Interviewer: How can a nanobody grip a surface where oily and aromatic side chains lie beside positive charges? That is the problem at this site on a DUF4428 domain-containing protein.

The target sequence is: MRKVYCDYCGRQAEYVDSKVIYGKSYGMMYLCRNCMAYVGVHKGTDKPLGRLANAELRCWKKRAHAVFDPLWQRGRFRGHRNAAYGWLAQKMGLPVEQTHIGMFDVAQCRKAIHIIENETRGGSSHG

The starting nanobody is: EVQLQESGGGLVQAGGSLRLSCAASGRTSSIIIMGWFRQAPGKEREFVAEILARGDFTYYADSVKGRFTISRDNAKNTVYLQMNSLKPEDTAVYYCAAELDPGSTGYYWGQGTQVTVSS

The predicted pose of the binder on its target:
């Protein structure tokens, strides 16, 4: 059985149906009730998408995804998610294997958002 | 497509109380979490409280636990933040936030409402 631990308190997370948080099921999750931190899993697996996130980190991850995901969904890296993460890793000064929004802490999310917004906004003063 | 409008901010003495409201409109049936964040001058926006769509599960930052209460009126698509025993360090712009379905990008935010707590 896969063991996943909460980065906030070190206790082992529970593997539960996400309905306990959302009121209806969106699949399974790892939940730390002590810190009220959680993370979903990769489709069809029990592998966590990243680190458990409390409310603050979840907000920051959603903000980071909102600016990053369009780059590989519709933008300059369309269809090439790994290339987009390679670019981000280079801009952040991180190893590629450590550059996934699901693994970021708050500071890394903030840095990623600033980098992406500066690159997409600051490079074109006329939209 | 969700719009959020906060109200209820103002100036209050330390130890006092305020009640913030956030009315949601638009595609409100897709909202799964609503909450409050705040931002003091020169600081990053920080989490205050959140409530799940059914109103049964609430969450508070340690700094406000026991003093603030979040609640929801589903008939009005409105979330409230009752703030008691206010302290000068609670001074901030308070933002209502809404999260849609898991995997959604971004948060929907209101314009914010100023809360100022004088000593």

Designer: It has to cover nonpolar groups without stranding charged ones away from water. Everything said here about structures and binding is computed, not measured. Numbering runs sequentially along each chain, without an antibody scheme.

Interviewer: Can a candidate with isoleucine in place of Thr105, in the binder's CDR3 loop, out-bind the start?

Designer: No, it is predicted to tie. Threonine grazes target Lys62, while isoleucine lies against target Ala66, Pro70 and Gln73 without evident benefit. The start remains the reference, the best design so far, on which each candidate is built.

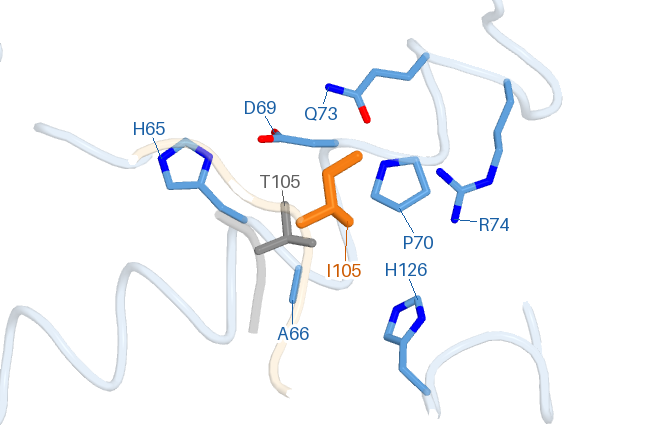
Isoleucine (orange) in place of Thr105 (gray), with target residues including Ala66, Pro70 and Gln73 in blue. Each close-up shows one of several predicted models, with close polar atoms joined by dashes; the text goes by what most predictions agree on, which may be fewer bonds.

Interviewer: In the model, does tryptophan in place of Glu50, in CDR2, tighten or loosen the complex?

Designer: It loosens the modelled complex greatly. Glu50 forms a salt bridge with target Arg58, and this candidate has no reliable placement. Lost charge pairing, added bulk or both could be responsible.

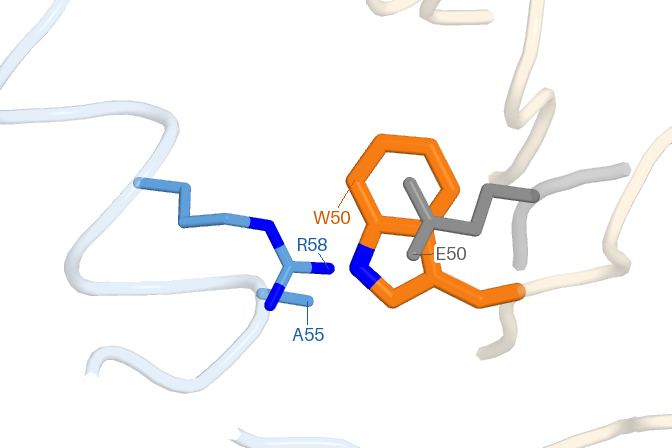
Tryptophan in place of Glu50, with target Ala55 and Arg58.

Interviewer: Is a candidate with phenylalanine in place of Leu52 and leucine in place of Tyr107 a stronger binder?

Designer: Yes, it is predicted to be stronger, and becomes the reference. In CDR2, Leu52 touches target Ile21, whereas phenylalanine reaches target Tyr22, Met36 and Tyr38, plausible partners for an aromatic ring. In CDR3, position 107 keeps target Lys62 but loses Cys59. Neither mutation can take sole credit.

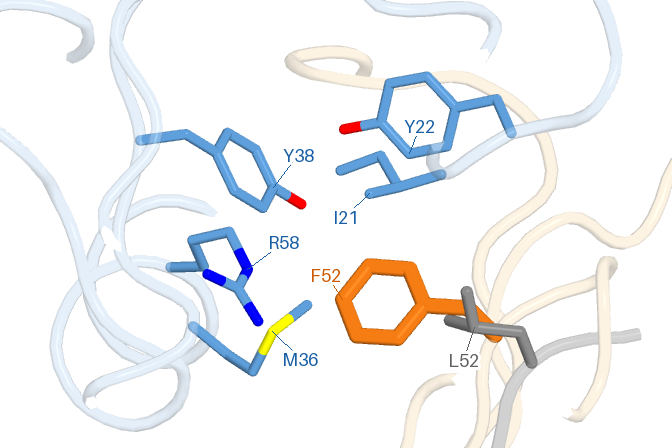
Phenylalanine in place of Leu52, with target Ile21, Tyr22, Met36 and Tyr38.

Interviewer: Where does tyrosine in place of Phe57, with leucine in place of Glu99, land relative to the reference?

Designer: Far below it in predicted binding, with no dependable pose. In the reference, CDR2's Phe57 touches target Ile21, Arg33 and Met36, and CDR3's Glu99 rests against target Lys62. Removing an acid beside that lysine may hurt, though the mutations are not separated.

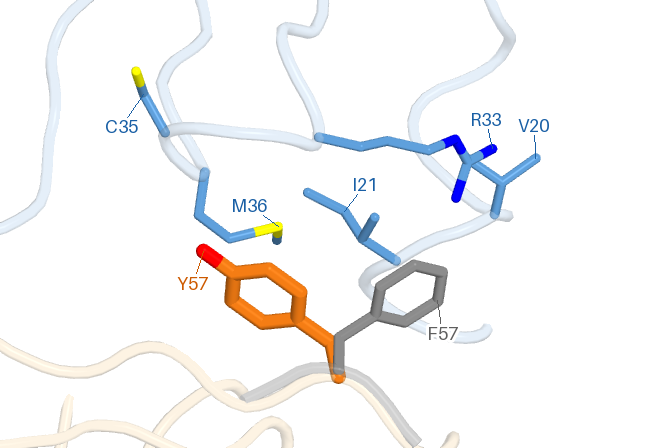
Tyrosine in place of Phe57, overlaid on the reference pose, with target Ile21, Arg33 and Met36.

Interviewer: How would arginine in place of Phe52 and alanine in place of Arg54 change the interaction?

Designer: They would be expected to weaken it sharply, and no convincing complex emerges. Arginine puts a charge where the ring meets target Tyr22, Met36 and Tyr38, while alanine removes the CDR2 side chain lying along target Tyr22 and Gly23. Either could be costly.

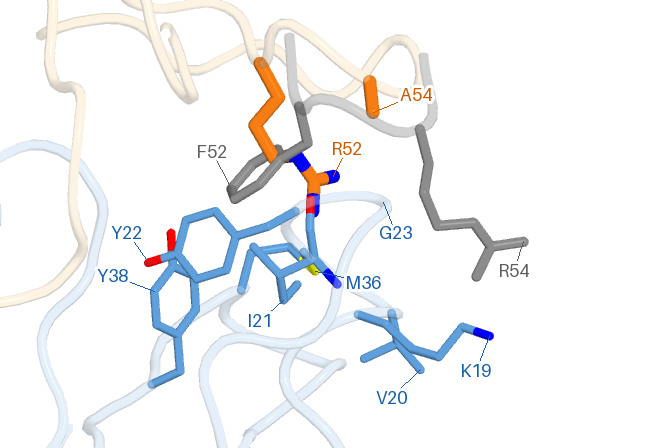
Arginine in place of Phe52 and alanine in place of Arg54, with target Tyr22, Gly23, Met36 and Tyr38.

Interviewer: Can I order threonine in place of Ile32 plus arginine in place of Glu50 without worrying about losing binding?

Designer: No, predicted binding drops steeply, leaving the pose uncertain. Ile32, in CDR1, normally covers target Tyr22, and threonine offers less nonpolar surface. Reversing the charge at position 50 probably turns attraction to target Arg58 into repulsion.

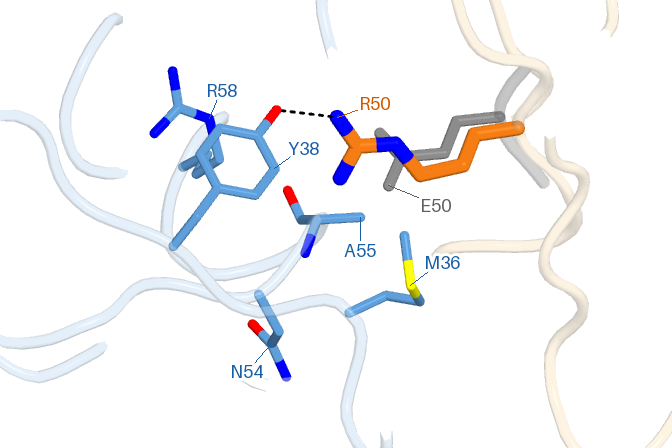
Arginine in place of Glu50, with target Ala55 and Arg58.

Interviewer: Can leucine in place of Phe52, with asparagine in place of Ser104, out-bind the reference?

Designer: No, the prediction is a tie, so neither is kept. Leucine touches target Ile21 and Met36, while CDR3's position 104 loses a backbone hydrogen bond to target Lys62. Binder Glu99 gains a salt bridge to target Arg58, so gains may offset losses.

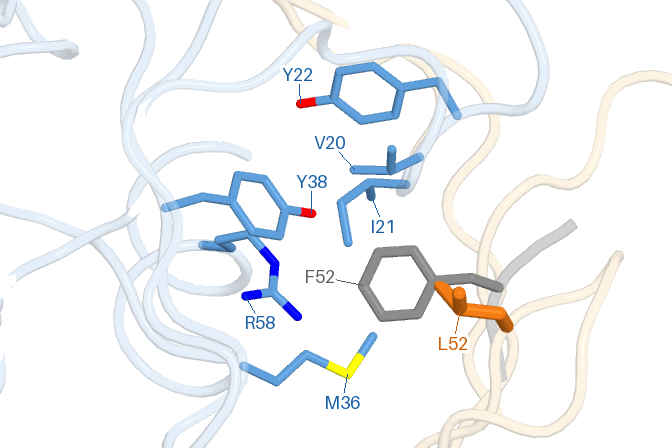
Leucine in place of Phe52, with target Ile21, Tyr22 and Met36.

Interviewer: Does threonine in place of Gly55, in CDR2, tighten or loosen the modelled complex?

Designer: It tightens it in the model, making this the reference. Glycine has no lasting contact, whereas threonine nestles against target Ile21 and hydrogen-bonds to its backbone, which probably anchors the loop. Binder Ile32, Glu44 and Arg54 also gain packing against target Tyr26, Arg110 and Lys24, respectively.

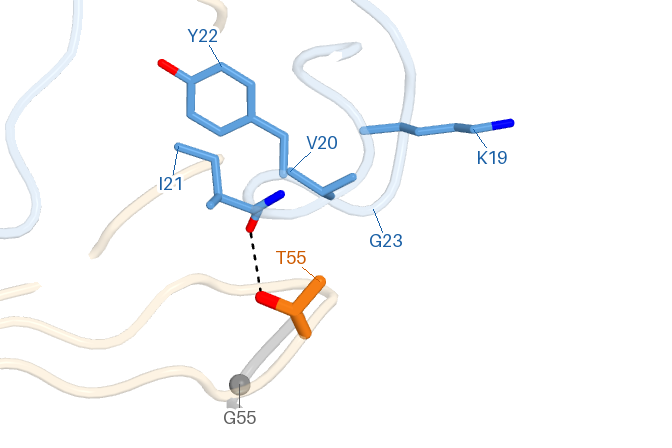
Threonine in place of Gly55, with target Val20, Ile21 and Tyr22.

Interviewer: Take tryptophan in place of Ile32, phenylalanine in place of Pro102, glutamine in place of Ser104 and glutamate in place of Gly106. Is that a stronger binder?

Designer: No, it is predicted to be much weaker. Trp32 keeps target Tyr22 and Tyr26, but CDR3's position 102 goes from touching both to just Tyr26. Gln104 makes a backbone hydrogen bond to target Lys62, and Glu106 finds no steady partner. The larger rings may fit the tyrosines poorly.

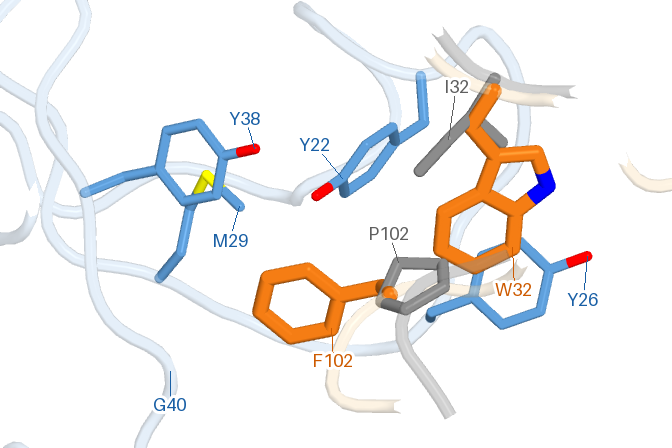
Phenylalanine in place of Pro102 and tryptophan in place of Ile32, with target Tyr22 and Tyr26.

Interviewer: Where does phenylalanine in place of Gly103, in CDR3, land?

Designer: On par with the reference in the prediction, so it is not adopted. The ring reaches target Tyr26 where glycine has no stable contact, but an added contact need not add affinity.

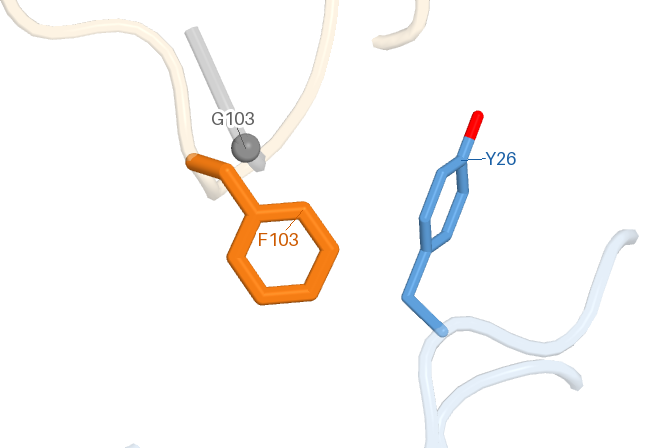
Phenylalanine in place of Gly103, with target Tyr26.

Interviewer: How would glycine in place of both Glu50 and Glu99 change the interaction?

Designer: It would weaken the predicted interaction severely, with no trustworthy pose. The salt bridge to target Arg58 and the side chain against target Lys62 both go, and glycine may also make the loops floppier.

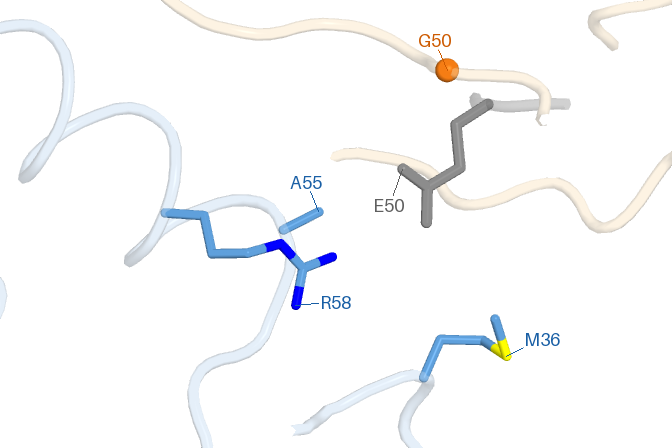
Glycine in place of Glu50, with target Met36, Ala55 and Arg58.

Interviewer: Can I safely order tyrosine in place of Phe52, glutamine in place of Glu99, and tryptophan in place of both Ser104 and Leu107?

Designer: No, binding is expected to drop. Tyr52 hydrogen-bonds to target Tyr38 but loses Met36, Gln99 and Trp104 only brush the target, and Trp107 loses target Cys59. The binder shifts, and its framework Glu44 gives up a salt bridge to target Arg110, which may contribute.

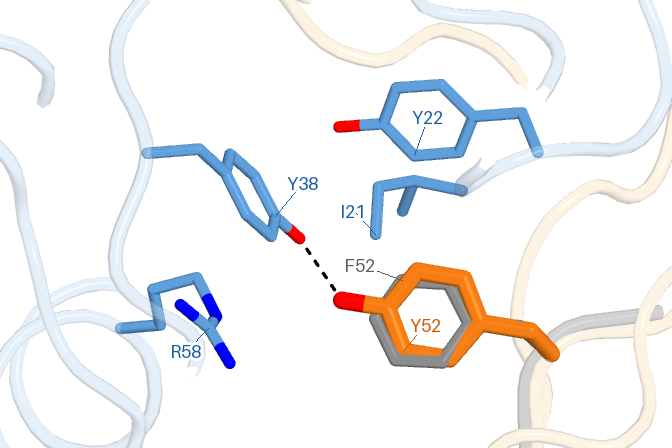
Tyrosine in place of Phe52, the old binder overlaid on the new pose, with target Ile21, Tyr22 and Tyr38.

Interviewer: Can a candidate with tyrosine in place of Phe52, glutamate in place of Arg54, lysine in place of Tyr59 and valine in place of Leu107 out-bind the reference?

Designer: No, it falls far short in the prediction and sits differently. Tyr52 retains only target Tyr22, Glu54 loses that residue, and Val107 moves to target His65. In CDR2, Tyr59 touches target Cys35 and Met36 and hydrogen-bonds to the cysteine's backbone, while lysine holds nothing steadily. The damage may be shared.

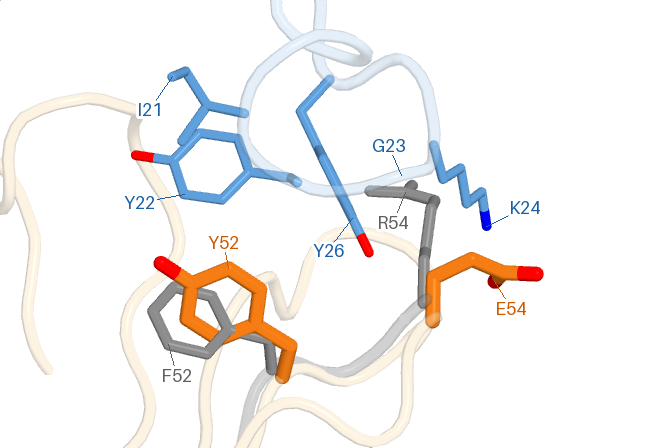
Tyrosine in place of Phe52 and glutamate in place of Arg54, the old binder overlaid on the new pose, with target Tyr22, Gly23 and Lys24.

Interviewer: Does phenylalanine in place of both Pro102 and Leu107 tighten or loosen the complex?

Designer: It loosens the computed complex. Both positions keep their partners, target Tyr22 and Tyr26 for one and target Cys59 and Lys62 for the other. Binder Glu44 loses packing against target Arg110, but the local contacts do not explain the decline.

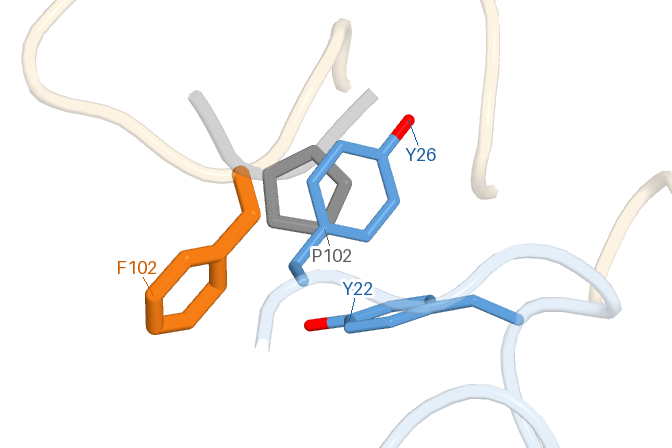
Phenylalanine in place of Pro102, with target Tyr22 and Tyr26.

Interviewer: Is the binder stronger with threonine in place of Ile33, tyrosine in place of Thr55, tryptophan in place of Glu99 and methionine in place of Pro102?

Designer: No, it is predicted to be far weaker and cannot be placed reliably. In the reference, Ile33 in CDR1 and Pro102 meet target Tyr22, Thr55 holds target Ile21, and Glu99 meets target Lys62. Disturbing them together obscures which matters most.

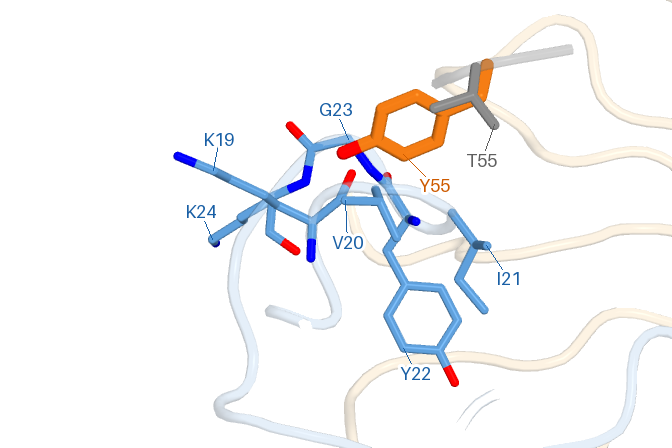
Tyrosine in place of Thr55, overlaid on the reference pose, with target Ile21 and Tyr22.

Interviewer: Where does serine in place of Phe52, with phenylalanine in place of Leu107, land?

Designer: Below the reference in predicted binding. Phe107 keeps target Cys59 and Lys62. Serine hydrogen-bonds to the backbone of target Ile21, which may be poor compensation for the ring's packing against target Ile21, Tyr22, Met36 and Tyr38.

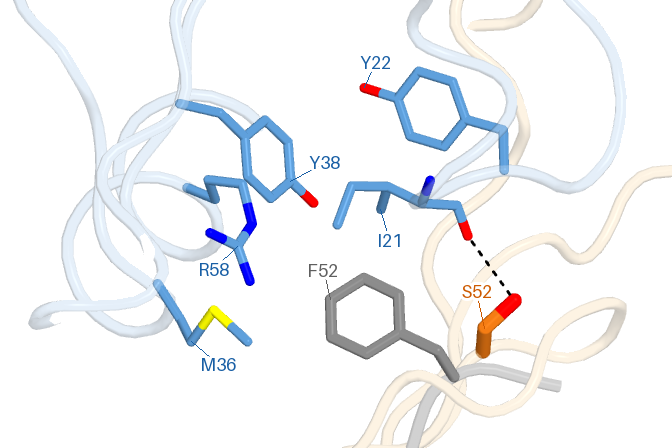
Serine in place of Phe52, with target Ile21, Tyr22, Met36 and Tyr38.

Interviewer: How would valine in place of Phe52 and tyrosine in place of Thr105 change the interaction?

Designer: They would weaken it, the model suggests. Valine reaches only target Tyr22, perhaps being too short for the patch, while Tyr105 picks up target His65 and Asp69. The pose shifts, and binder Tyr59 lets go of target Cys35.

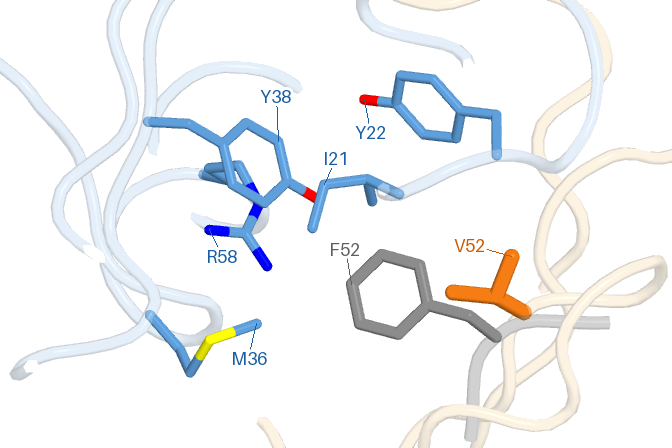
Valine in place of Phe52, with target Tyr22, Met36 and Tyr38.

Interviewer: Can I order isoleucine in place of Phe57, phenylalanine in place of Gly103, serine in place of Thr105 and glutamate in place of Gly106 without losing binding?

Designer: Yes, binding is predicted to improve, and this becomes the reference. Ile57 keeps target Ile21, Phe103 adds target Tyr26, Ser105 settles against target His65, and Glu106 skims target Lys62. Phe103 alone ties, so the gain seems to need at least one of the others.

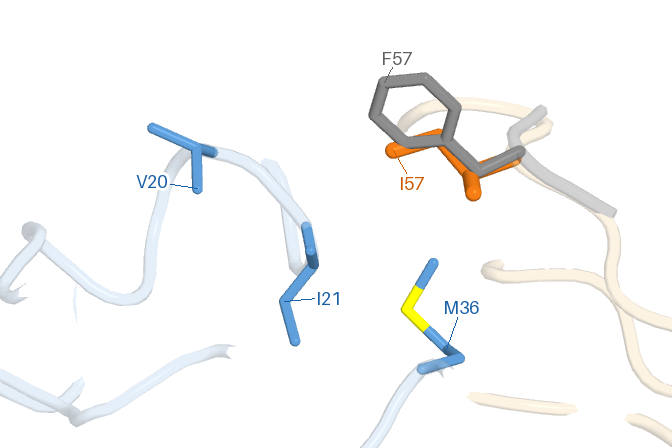
Isoleucine in place of Phe57, with target Val20, Ile21 and Met36.

Interviewer: Which design is best overall?

Designer: That one, with a confidently modelled interface and predicted binding far better than the start's. It carries forward Phe52, Thr55, Ile57, Phe103, Ser105, Glu106 and Leu107.

Its sequence is: EVQLQESGGGLVQAGGSLRLSCAASGRTSSIIIMGWFRQAPGKEREFVAEIFARTDITYYADSVKGRFTISRDNAKNTVYLQMNSLKPEDTAVYYCAAELDPFSSELYWGQGTQVTVSS

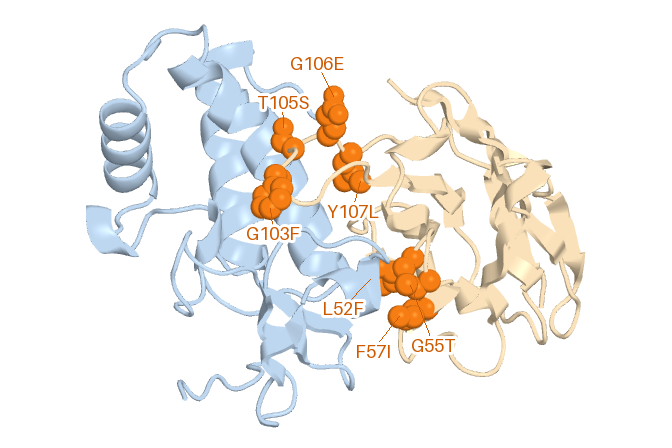
The final complex, with the target pale blue, the binder pale orange and side chains that differ from the start as orange spheres.

Interviewer: What does this target want from a binder?

Designer: The predictions favor glutamate at binder positions 50 and 99, facing target Arg58 and Lys62. They favor a sizeable nonpolar residue at 52 for the patch around target Ile21, Tyr22, Met36 and Tyr38: phenylalanine, though leucine ties in one pairing. Threonine at 55, bonding to the target backbone, is the only gain traced to a single mutation.

Around these, binder Ile32, Ile33 and Pro102 cover target Tyr22, and binder Tyr59 holds target Cys35 and Met36. Leu107 and the framework's Phe37 and Trp109 surround target Cys59, while framework Glu44 pairs with target Arg110.

The predictions disfavor removing the acids at 50 and 99, putting small, polar or charged residues at 52, and enlarging Pro102. Most of those warnings come from combined mutations, so they are less certain for any one position.